# Fitting an antibody to the strands of a histidine kinase

A lone tyrosine stood among threonines and charged side chains on the β-strands of the site examined here. The target was a sensor histidine kinase from Actinomycetota, possibly just one domain of it, and the binder was an antibody Fv.

Target sequence: MHCRLHTNGTPVALPSSYEVALLRAAQTSLSNVTRHARASTAVVTLGYLDTEVTLDIYDDGTGFDPTAVRPAPDGSGYGLTGLRERITALGGSMAVESAPGDGTAVAIRLPLTPEEIR

Starting design: VH: QVQLQQSGPRLVRPSQTLSLTCAISGDSITNENARWSWIRQSPSRGLEWLGRTDANDPRRNKYAVSVESRITVNPDTSRNQFTLQLNSVTPEDTALYYCARNLLTDSGLRYIDYWGQGTLVTVSS VL: QSALTQPASVSGSPGQSITISCTGTSSNIGRGLGVHWYQQHPDKAPKVLLYEVDERPSGVSSRFSGSKSGNTASLTISGLQAEDQADYHCQSYDFRRGAVFGGGTKLTVL

Predicted structure:
């Protein structure tokens, strides 16, 4: 599996709580790709935008139909649930999108204040 | 260097099947970095992606929601070409049809780097 | 209607810079699923101009540049020339809809 990192925007210093959350998100998402996606490529994109920092993890694996019943991988989906709670507690958002044959994307957004942008 | 040459009828009657062929030169339809698409263009709708095929894995085929009940895109690896079949056409399917190569970028995303010459298909009685 | 919004037309004089906007949603442009630009002269097939926001294929002039902020991407053409008169289309990707295009922008060089 090819794993790639891409960065958008000009990096700025982040609170350590943001850095831990983003690192944890990347680790959990890439672990999920390894376990069940059958992907040839995974891309991690870190974005420094005007009012937010973004993390997107995309894989070109098998994907799934989000309108159908989704089985939990071996019943151990705890990492995604805990991750979503941590991101929400920081005032951010987390979305998971997928389609059969298109793979899966995890999108995380954390707000930036003017001081964090500096 | 990569060329996509289209062929097929220009006039199709309502309720019939529109069938177009795209022949590939300068690349193989089994290129692991490529998927093969059909796109159409009309004055009222602009560019509209219709669907794609992956010659190496048909599970990666995908069709636009607007036509998914009527469309098939099939590879023919022995002839290095792929086809569009759009069933039950109406005059609203009148458009300029393009075949295209969806090439994988370094970031794992796909863009269209080569387009066929275009085939104007009229659906009329 | 188009999934991505572009102005219907823009104009500029030779030598000037112009910008064409392309606004999508958090499900396409805002999600980082790519932004690509195509130039189409009359009676010709579209041709890729930029991909992945700001990458230029070989042979595309450095006068063409791209950027993105949030759900909006921009194509900037500097040093406008007569041959830049064409239609410009933006494209992104949406997991539900597949490839999605803007409605196109006609650029007139005055």
């Amino acid at each position: 599996m090819h794993c790639r990192l891409h960065t958008n925007g000009t990096p700025v210093a982040l609170p350590s709580s943001y850095e831990v959350a983003l690192l944890r998100a990347a680790q959990t998402s890439l672990s999920n790709v390894t376990r069940h996606a059958r992907a040839s490529t995974a891309v991690v994109t870190l974005g420094y935008l005007d009012t937010e920092v973004t993390l997107d993890i995309y894989d070109d694996g098998t994907g799934f139909d989000p309108t159908a019943v989704r089985p939990a991988p071996d019943g151990s989906g705890y990492g995604l649930t805990g991750l979503r709670e941590r991101i929400t507690a920081l005032g951010g958002s987390m979305a998971v999108e997928s389609a059969p044959g298109d793979g899966t994307a995890v999108a995380i957004r954390l707000p930036l204040t003017p001081e964090e942008i500096r | 260097q990569v060329q996509l040459q289209q062929s097929g009828p220009r006039l199709v009657r309502p309720s019939q099947t529109l069938s177009l062929t795209c022949a590939i030169s300068g690349d193989s339809i089994t290129n692991e970095n490529a998927r093969w698409s059909w796109i159409r263009q009309s004055p009222s709708r602009g560019l509209e992606w219709l669907g794609r095929t992956d010659a190496n894995d048909p599970r990666r085929n995908k069709y636009a929601v607007s036509v998914e009940s009527r469309i098939t895109v099939n590879p023919d690896t022995s002839r290095n070409q792929f086809t569009l079949q759009l069933n039950s056409v109406t005059p609203e399917d009148t458009a300029l049809y393009y075949c295209a190569r969806n090439l994988l970028t370094d970031s794992g995303l796909r863009y269209i780097d080569y387009w066929g010459q275009g085939t104007l298909v009229t659906v009329s009685s | 209607q188009s999934a991505l919004t572009q102005p219907a037309s823009v104009s500029g004089s030779p030598g000037q810079s112009i910008t064409i906007s392309c606004t999508g949603t958090s499900s396409n442009i805002g999600r980082g699923l790519g932004v690509h630009w195509y130039q189409q002269h009359p009676d010709k097939a579209p041709k890729v101009l930029l991909y992945e926001v700001d990458e230029r294929p070989s042979g595309v002039s450095s006068r063409f540049s791209g950027s993105k902020s949030g759900n909006t991407a921009s194509l900037t053409i500097s040093g406008l020339q007569a041959e830049d008169q064409a239609d410009y289309h933006c494209q992104s990707y949406d997991f539900r809809r597949g490839a999605v295009f803007g409605g196109g922008t006609k650029l007139t060089v005055l």

All structures and outcomes below were predicted by a model, and none was verified by experiment. Numbering ran sequentially along each chain, with antibody residues marked heavy or light. Each step was made on, and compared with, the baseline, meaning the best design up to that point.

## 1. Light R31H/F95A

Light R31 in CDR-L1 became histidine, and light F95 in CDR-L3 became alanine. Their contacts were unknown, because the starting design could not be placed reliably on the target.

Predicted affinity was lower. The variant could not be placed either, so no contacts explained the loss.

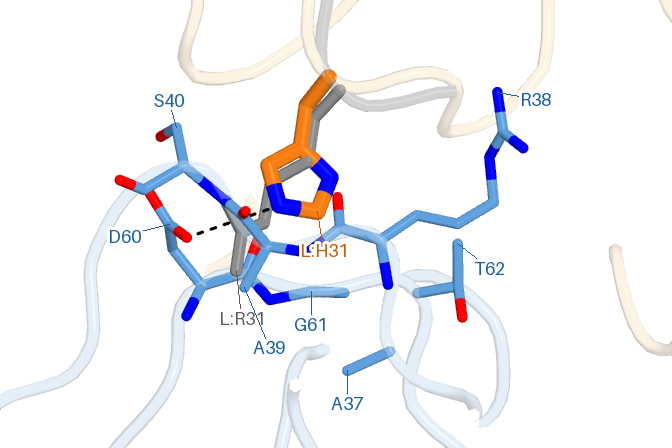
Light R31H is shown with the old side chain gray, the new one orange and target residues, including R38 and D60, blue. Dashes in these pictures mark polar contacts in a single prediction; the text follows the consensus of the predictions, so the two can differ.

## 2. Heavy T105E / light L33I

Heavy T105 in CDR-H3 became glutamate, and light L33 in CDR-L1 became isoleucine. Neither had known contacts.

The pair was predicted to strengthen binding and became the baseline. A credible pose emerged, with light I33 against target Y58, the site's tyrosine, while heavy E105 had no lasting partner. Isoleucine may have suited the aromatic ring, but neither substitution was tested alone.

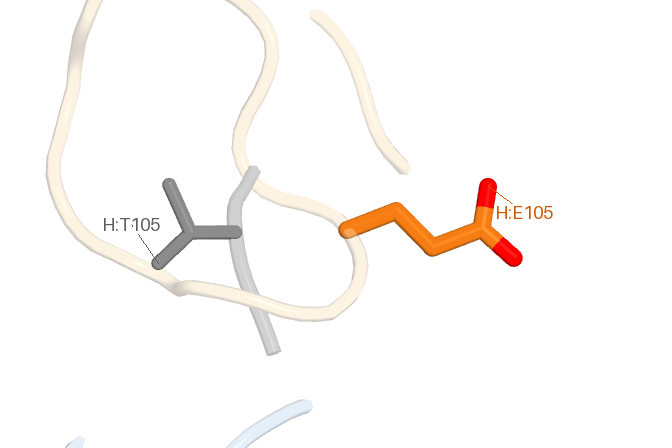
Heavy T105E appears with no target residue near enough to draw.

## 3. Heavy G108T / light S27D

These substitutions replaced heavy G108 in CDR-H3, which grazed target T41 and Y58, and light S27 in CDR-L1, which brushed target E97.

The predicted effect was strongly negative, and the pose became uncertain. Aspartate may have repelled target E97, although the branched threonine could also have disturbed CDR-H3.

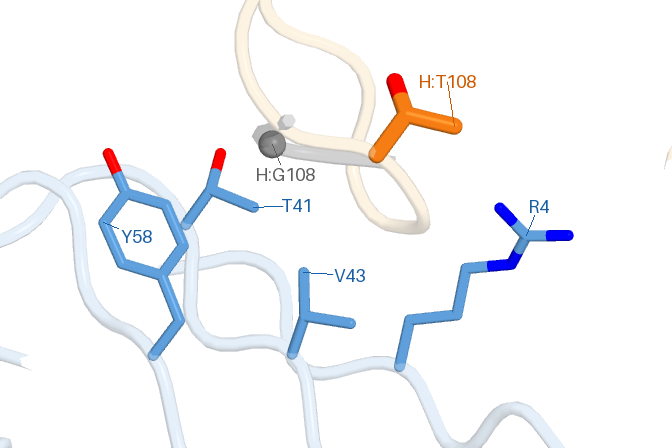
Heavy G108T is drawn beside target R4, T41, V43 and Y58.

## 4. Heavy R110F / light F95H

Phenylalanine replaced heavy R110 in CDR-H3, which hydrogen-bonded to target Y58 and held target D102 through a salt bridge and a bond to its backbone. Histidine replaced light F95, which lay across target E97 and D102 through A105.

Predicted affinity was far lower, with no dependable pose. Losing the charge pair, making the ring more polar, or both could have been responsible.

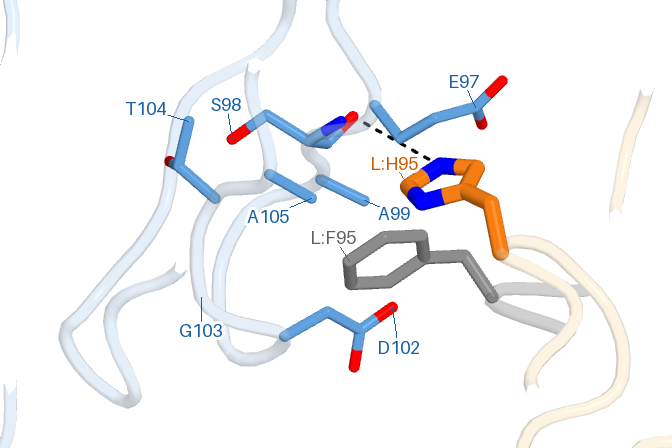
Light F95H is shown with target E97 through A99 and D102 through A105.

## 5. Heavy R59D / light Y93R

Heavy R59 in CDR-H2, near the similarly charged target R38, became aspartate. Light Y93 in CDR-L3, which touched and hydrogen-bonded to target D102, became arginine.

Together they were predicted to weaken binding. Light R93 formed a salt bridge with target E97 and heavy D59 skimmed target G101, but the antibody moved, separating light I33 from target Y58 and light F95 from target D102. Better charge matching apparently failed to repay the lost packing.

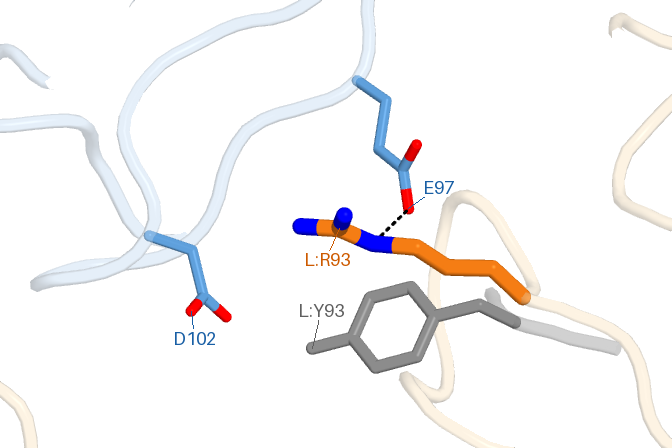
Light Y93R appears with target E97 and D102.

## 6. Heavy G108R

A long, positive side chain replaced heavy G108, which had only fleeting contact with target T41 and Y58.

Predicted affinity was higher, and the arginine was carried forward. It rested against target H6 in a shifted pose, where light R31 gained a salt bridge to target D56 and light S27 a hydrogen bond to target E97. These gains probably outweighed the losses, which included the bridge from heavy R52 to target D102.

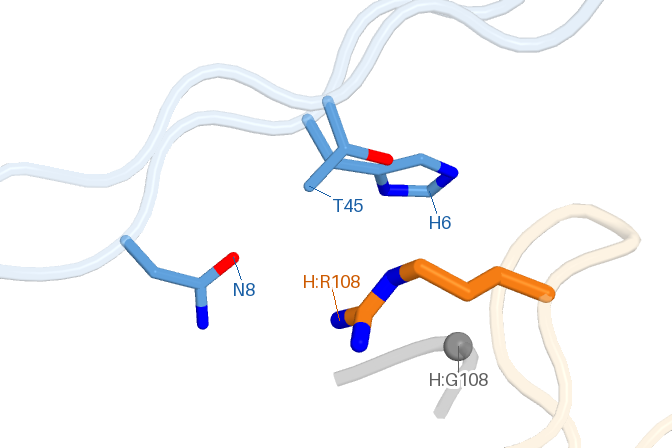
Heavy G108R is drawn with target H6, N8 and T45.

## 7. Light N28D

Light N28 in CDR-L1, which had no persistent target contact, became aspartate.

The predicted effect was negative. The aspartate found no partner either, yet the pose moved, and light S27 and R31 lost their links to target E97 and D56. Added negative charge may have unsettled a loop facing acidic residues.

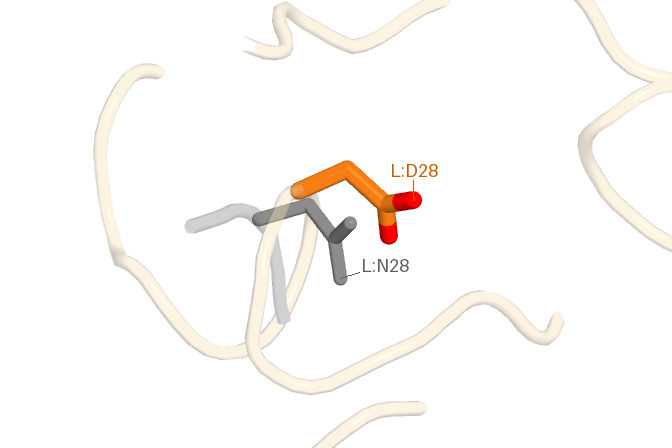
Light N28D is shown with no target residue in drawing range.

## 8. Heavy N31S / light P57A

Serine replaced heavy N31 in CDR-H1, and alanine replaced light P57 in CDR-L2. Neither original residue touched the target consistently.

This combination was predicted to strengthen binding and became the baseline. Both positions still lacked stable contacts, but salt bridges appeared from heavy K62 to target D102 and from heavy D106 to target R4. The benefit was presumably indirect and could not be assigned to either substitution.

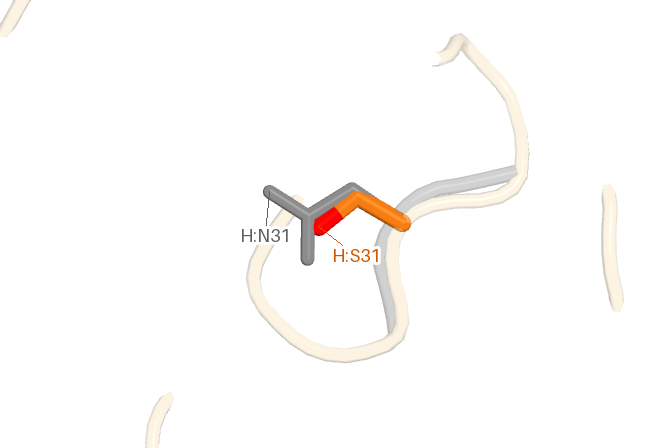
Heavy N31S appears without target residues, none being close enough.

## 9. Heavy R108E

This substitution reversed the charge of heavy R108, which leaned on target H6 and hydrogen-bonded to it.

Predicted affinity was lower. Glutamate settled against target Y58, and the altered pose broke the bridges from light R31 to target D56 and from light K68 to target E52. Arginine seemed to support a more favorable orientation than either glutamate or glycine.

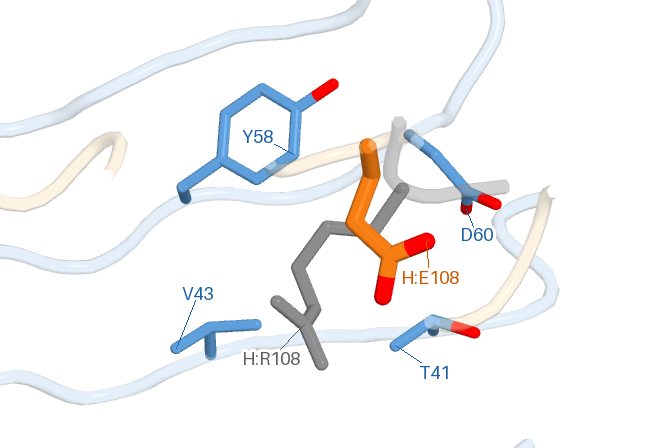
Heavy R108E is shown beside target T41, V43, Y58 and D60.

## 10. Light F95Y

Tyrosine added a hydroxyl to light F95, whose ring nestled among target Y58, E97 through A99, and D102 through A105.

The substitution was predicted to weaken binding greatly, and the antibody could no longer be placed with confidence. The snug site may have offered neither room nor a hydrogen-bond partner for the hydroxyl.

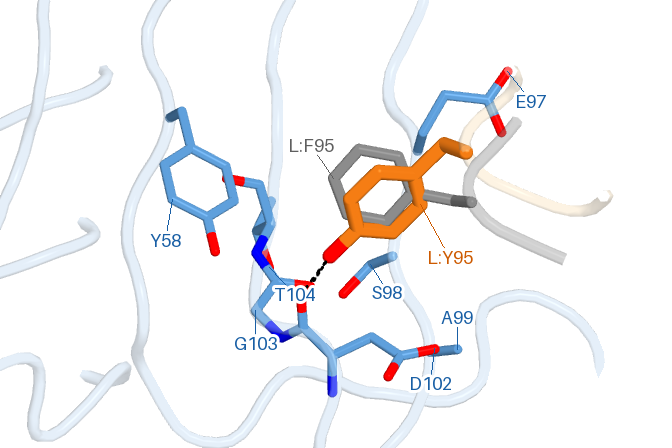
Light F95Y is drawn among target residues including Y58, E97 and D102.

## 11. Heavy D106P

Proline replaced heavy D106 in CDR-H3, which lay against target R4 and formed a salt bridge with it.

The predicted effect was large and negative. Proline touched target H2, R4 and T41 but could not pair charges, and the shifted pose also cost light R31 its bridge to target D56. Lost charge and a more restricted backbone were both plausible causes.

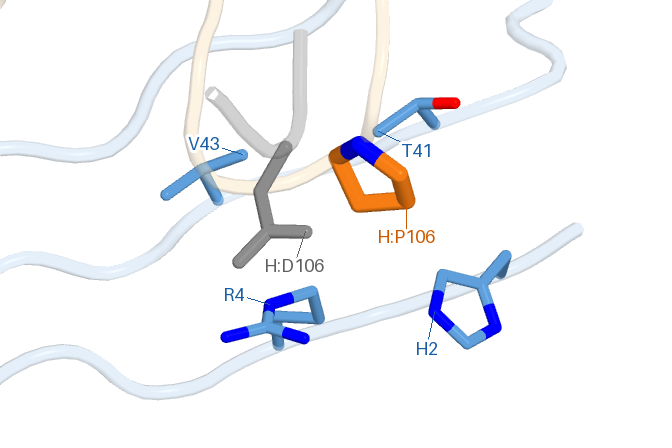
Heavy D106P appears with target H2, R4, T41 and V43.

## 12. Heavy N33D

Heavy N33 in CDR-H1, without a regular partner on the target, became aspartate.

Predicted affinity was lower. The new residue made no lasting contact, but both salt bridges gained in step 8 disappeared, as did a hydrogen bond from heavy R60 to the backbone of target D60. The charge may have perturbed neighboring loops, though the contacts did not show how.

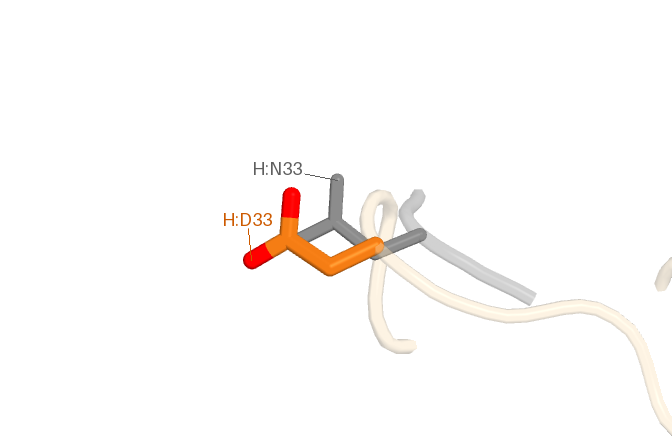
Heavy N33D is shown with no target residue close enough to include.

## 13. Light F95N

A small polar amide replaced the ring of light F95, which contacted target Y58 and much of the stretch from E97 to A105.

Predicted affinity was much lower, and no reliable pose remained. Taken with the tyrosine result, this suggested a need for both the bulk and the nonpolar character of phenylalanine.

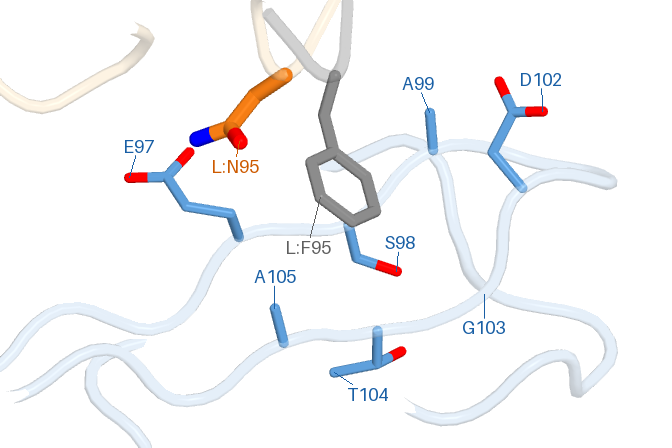
Light F95N is drawn with target E97 through A99 and D102 through A105.

## 14. Heavy R60T

Threonine replaced heavy R60 in CDR-H2, which rested on target D60 and hydrogen-bonded to the backbones of target D60 and G101.

This was predicted to weaken binding sharply. Threonine kept no stable contact, and the bridges from heavy K62 and D106 were lost too. It was probably too short to reach the two target loops that arginine had spanned.

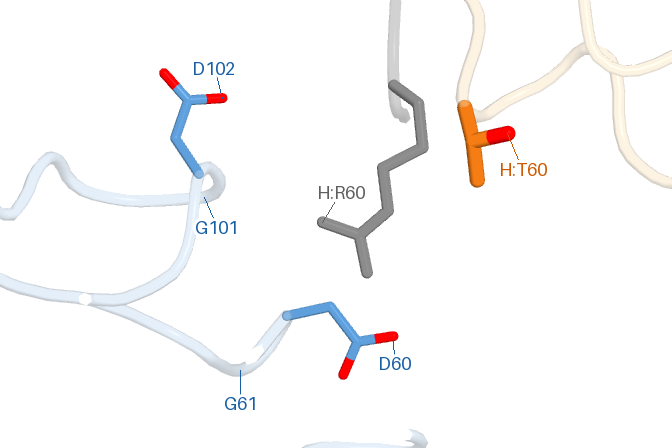
Heavy R60T appears beside target D60, G61, G101 and D102.

## 15. Heavy T30S / light R96A

Heavy T30 in CDR-H1, which lacked a consistent contact, became serine. Light R96 in CDR-L3, which just reached target P66, became alanine.

The predicted effect was positive, and both were kept. Neither new residue engaged the target, but heavy S107 left target T41 and hydrogen-bonded to target Y58 and D60, while heavy R108 loosened from target H6. The smaller side chains may have let the loops resettle, with their separate contributions unknown.

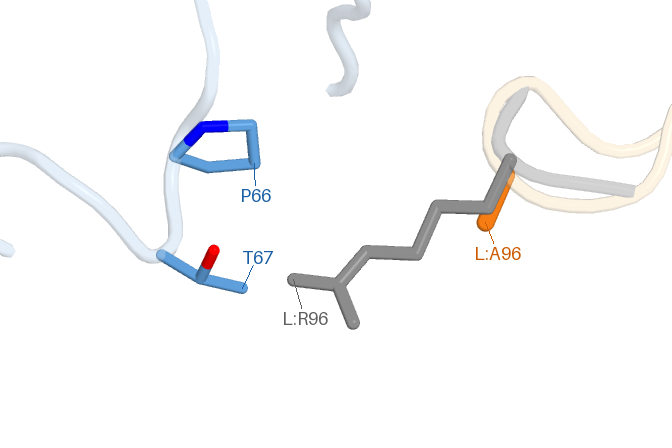
Light R96A is shown with target P66 and T67.

## 16. Heavy R108G/L109P

Heavy R108, by then only brushing target H6, V43, T45 and Y58, returned to glycine. Its neighbor, heavy L109, had no steady partner and became proline.

Predicted affinity was far lower. Glycine made no lasting contact, proline grazed target Y58, and in the shifted pose heavy R60 lost its hydrogen bond to target G101. Two adjacent changes in backbone flexibility may have reshaped CDR-H3.

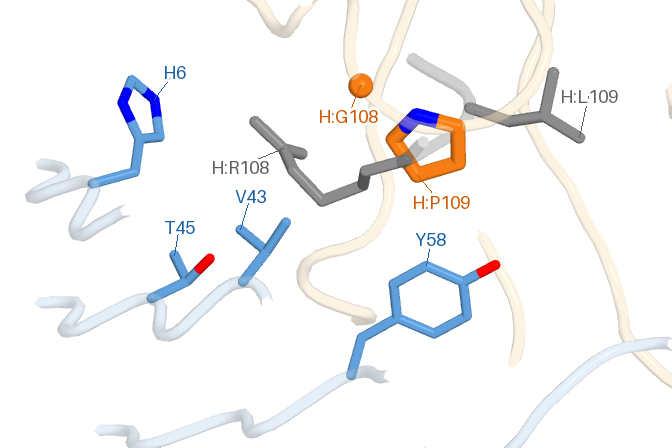
Heavy R108G/L109P is drawn with target H6, V43, T45 and Y58.

## What the target asked of a binder

The best design came from step 15 and carried heavy T30S/N31S/T105E/G108R and light L33I/P57A/R96A. Its predicted affinity was far higher than at the start, and its interface was modelled with confidence.

Final design: VH: QVQLQQSGPRLVRPSQTLSLTCAISGDSISSENARWSWIRQSPSRGLEWLGRTDANDPRRNKYAVSVESRITVNPDTSRNQFTLQLNSVTPEDTALYYCARNLLEDSRLRYIDYWGQGTLVTVSS VL: QSALTQPASVSGSPGQSITISCTGTSSNIGRGIGVHWYQQHPDKAPKVLLYEVDERASGVSSRFSGSKSGNTASLTISGLQAEDQADYHCQSYDFARGAVFGGGTKLTVL

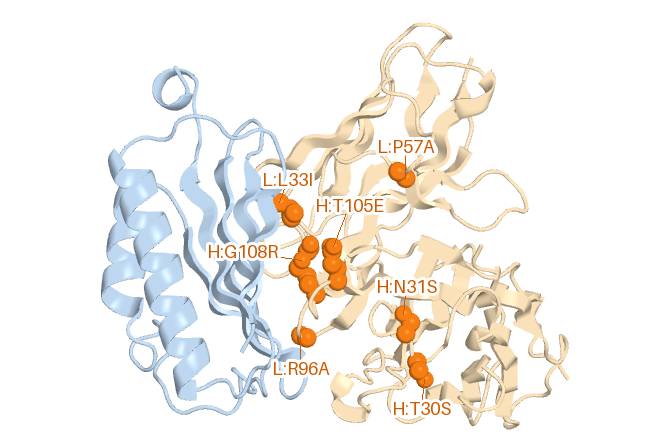
The whole final complex is shown with the target pale blue, the binder pale orange and side chains that differ from the start as orange spheres.

The predictions favored phenylalanine at light 95, set against target Y58 and the turn between target E97 and A105. They also favored a long hydrogen-bond donor, arginine, at heavy 60 and an acid at heavy 106 opposite target R4. Arginine was preferred at heavy 108, although its final contacts were faint.

Positive side chains met the target's acids: heavy R52 and K62 paired with target D102, light R31 with target D56, and light K68 with target E52. Light I33 ended against target N8 and T45, while heavy S107 and light framework residues 69 to 71 added hydrogen bonds. None of these was tested individually.

The predictions disfavored polar replacements at light 95, a short side chain at heavy 60 and the CDR-H3 variants that introduced proline. They also went against new acids at light 28, heavy 33 and heavy 108, even though the first two made no steady contact with the target.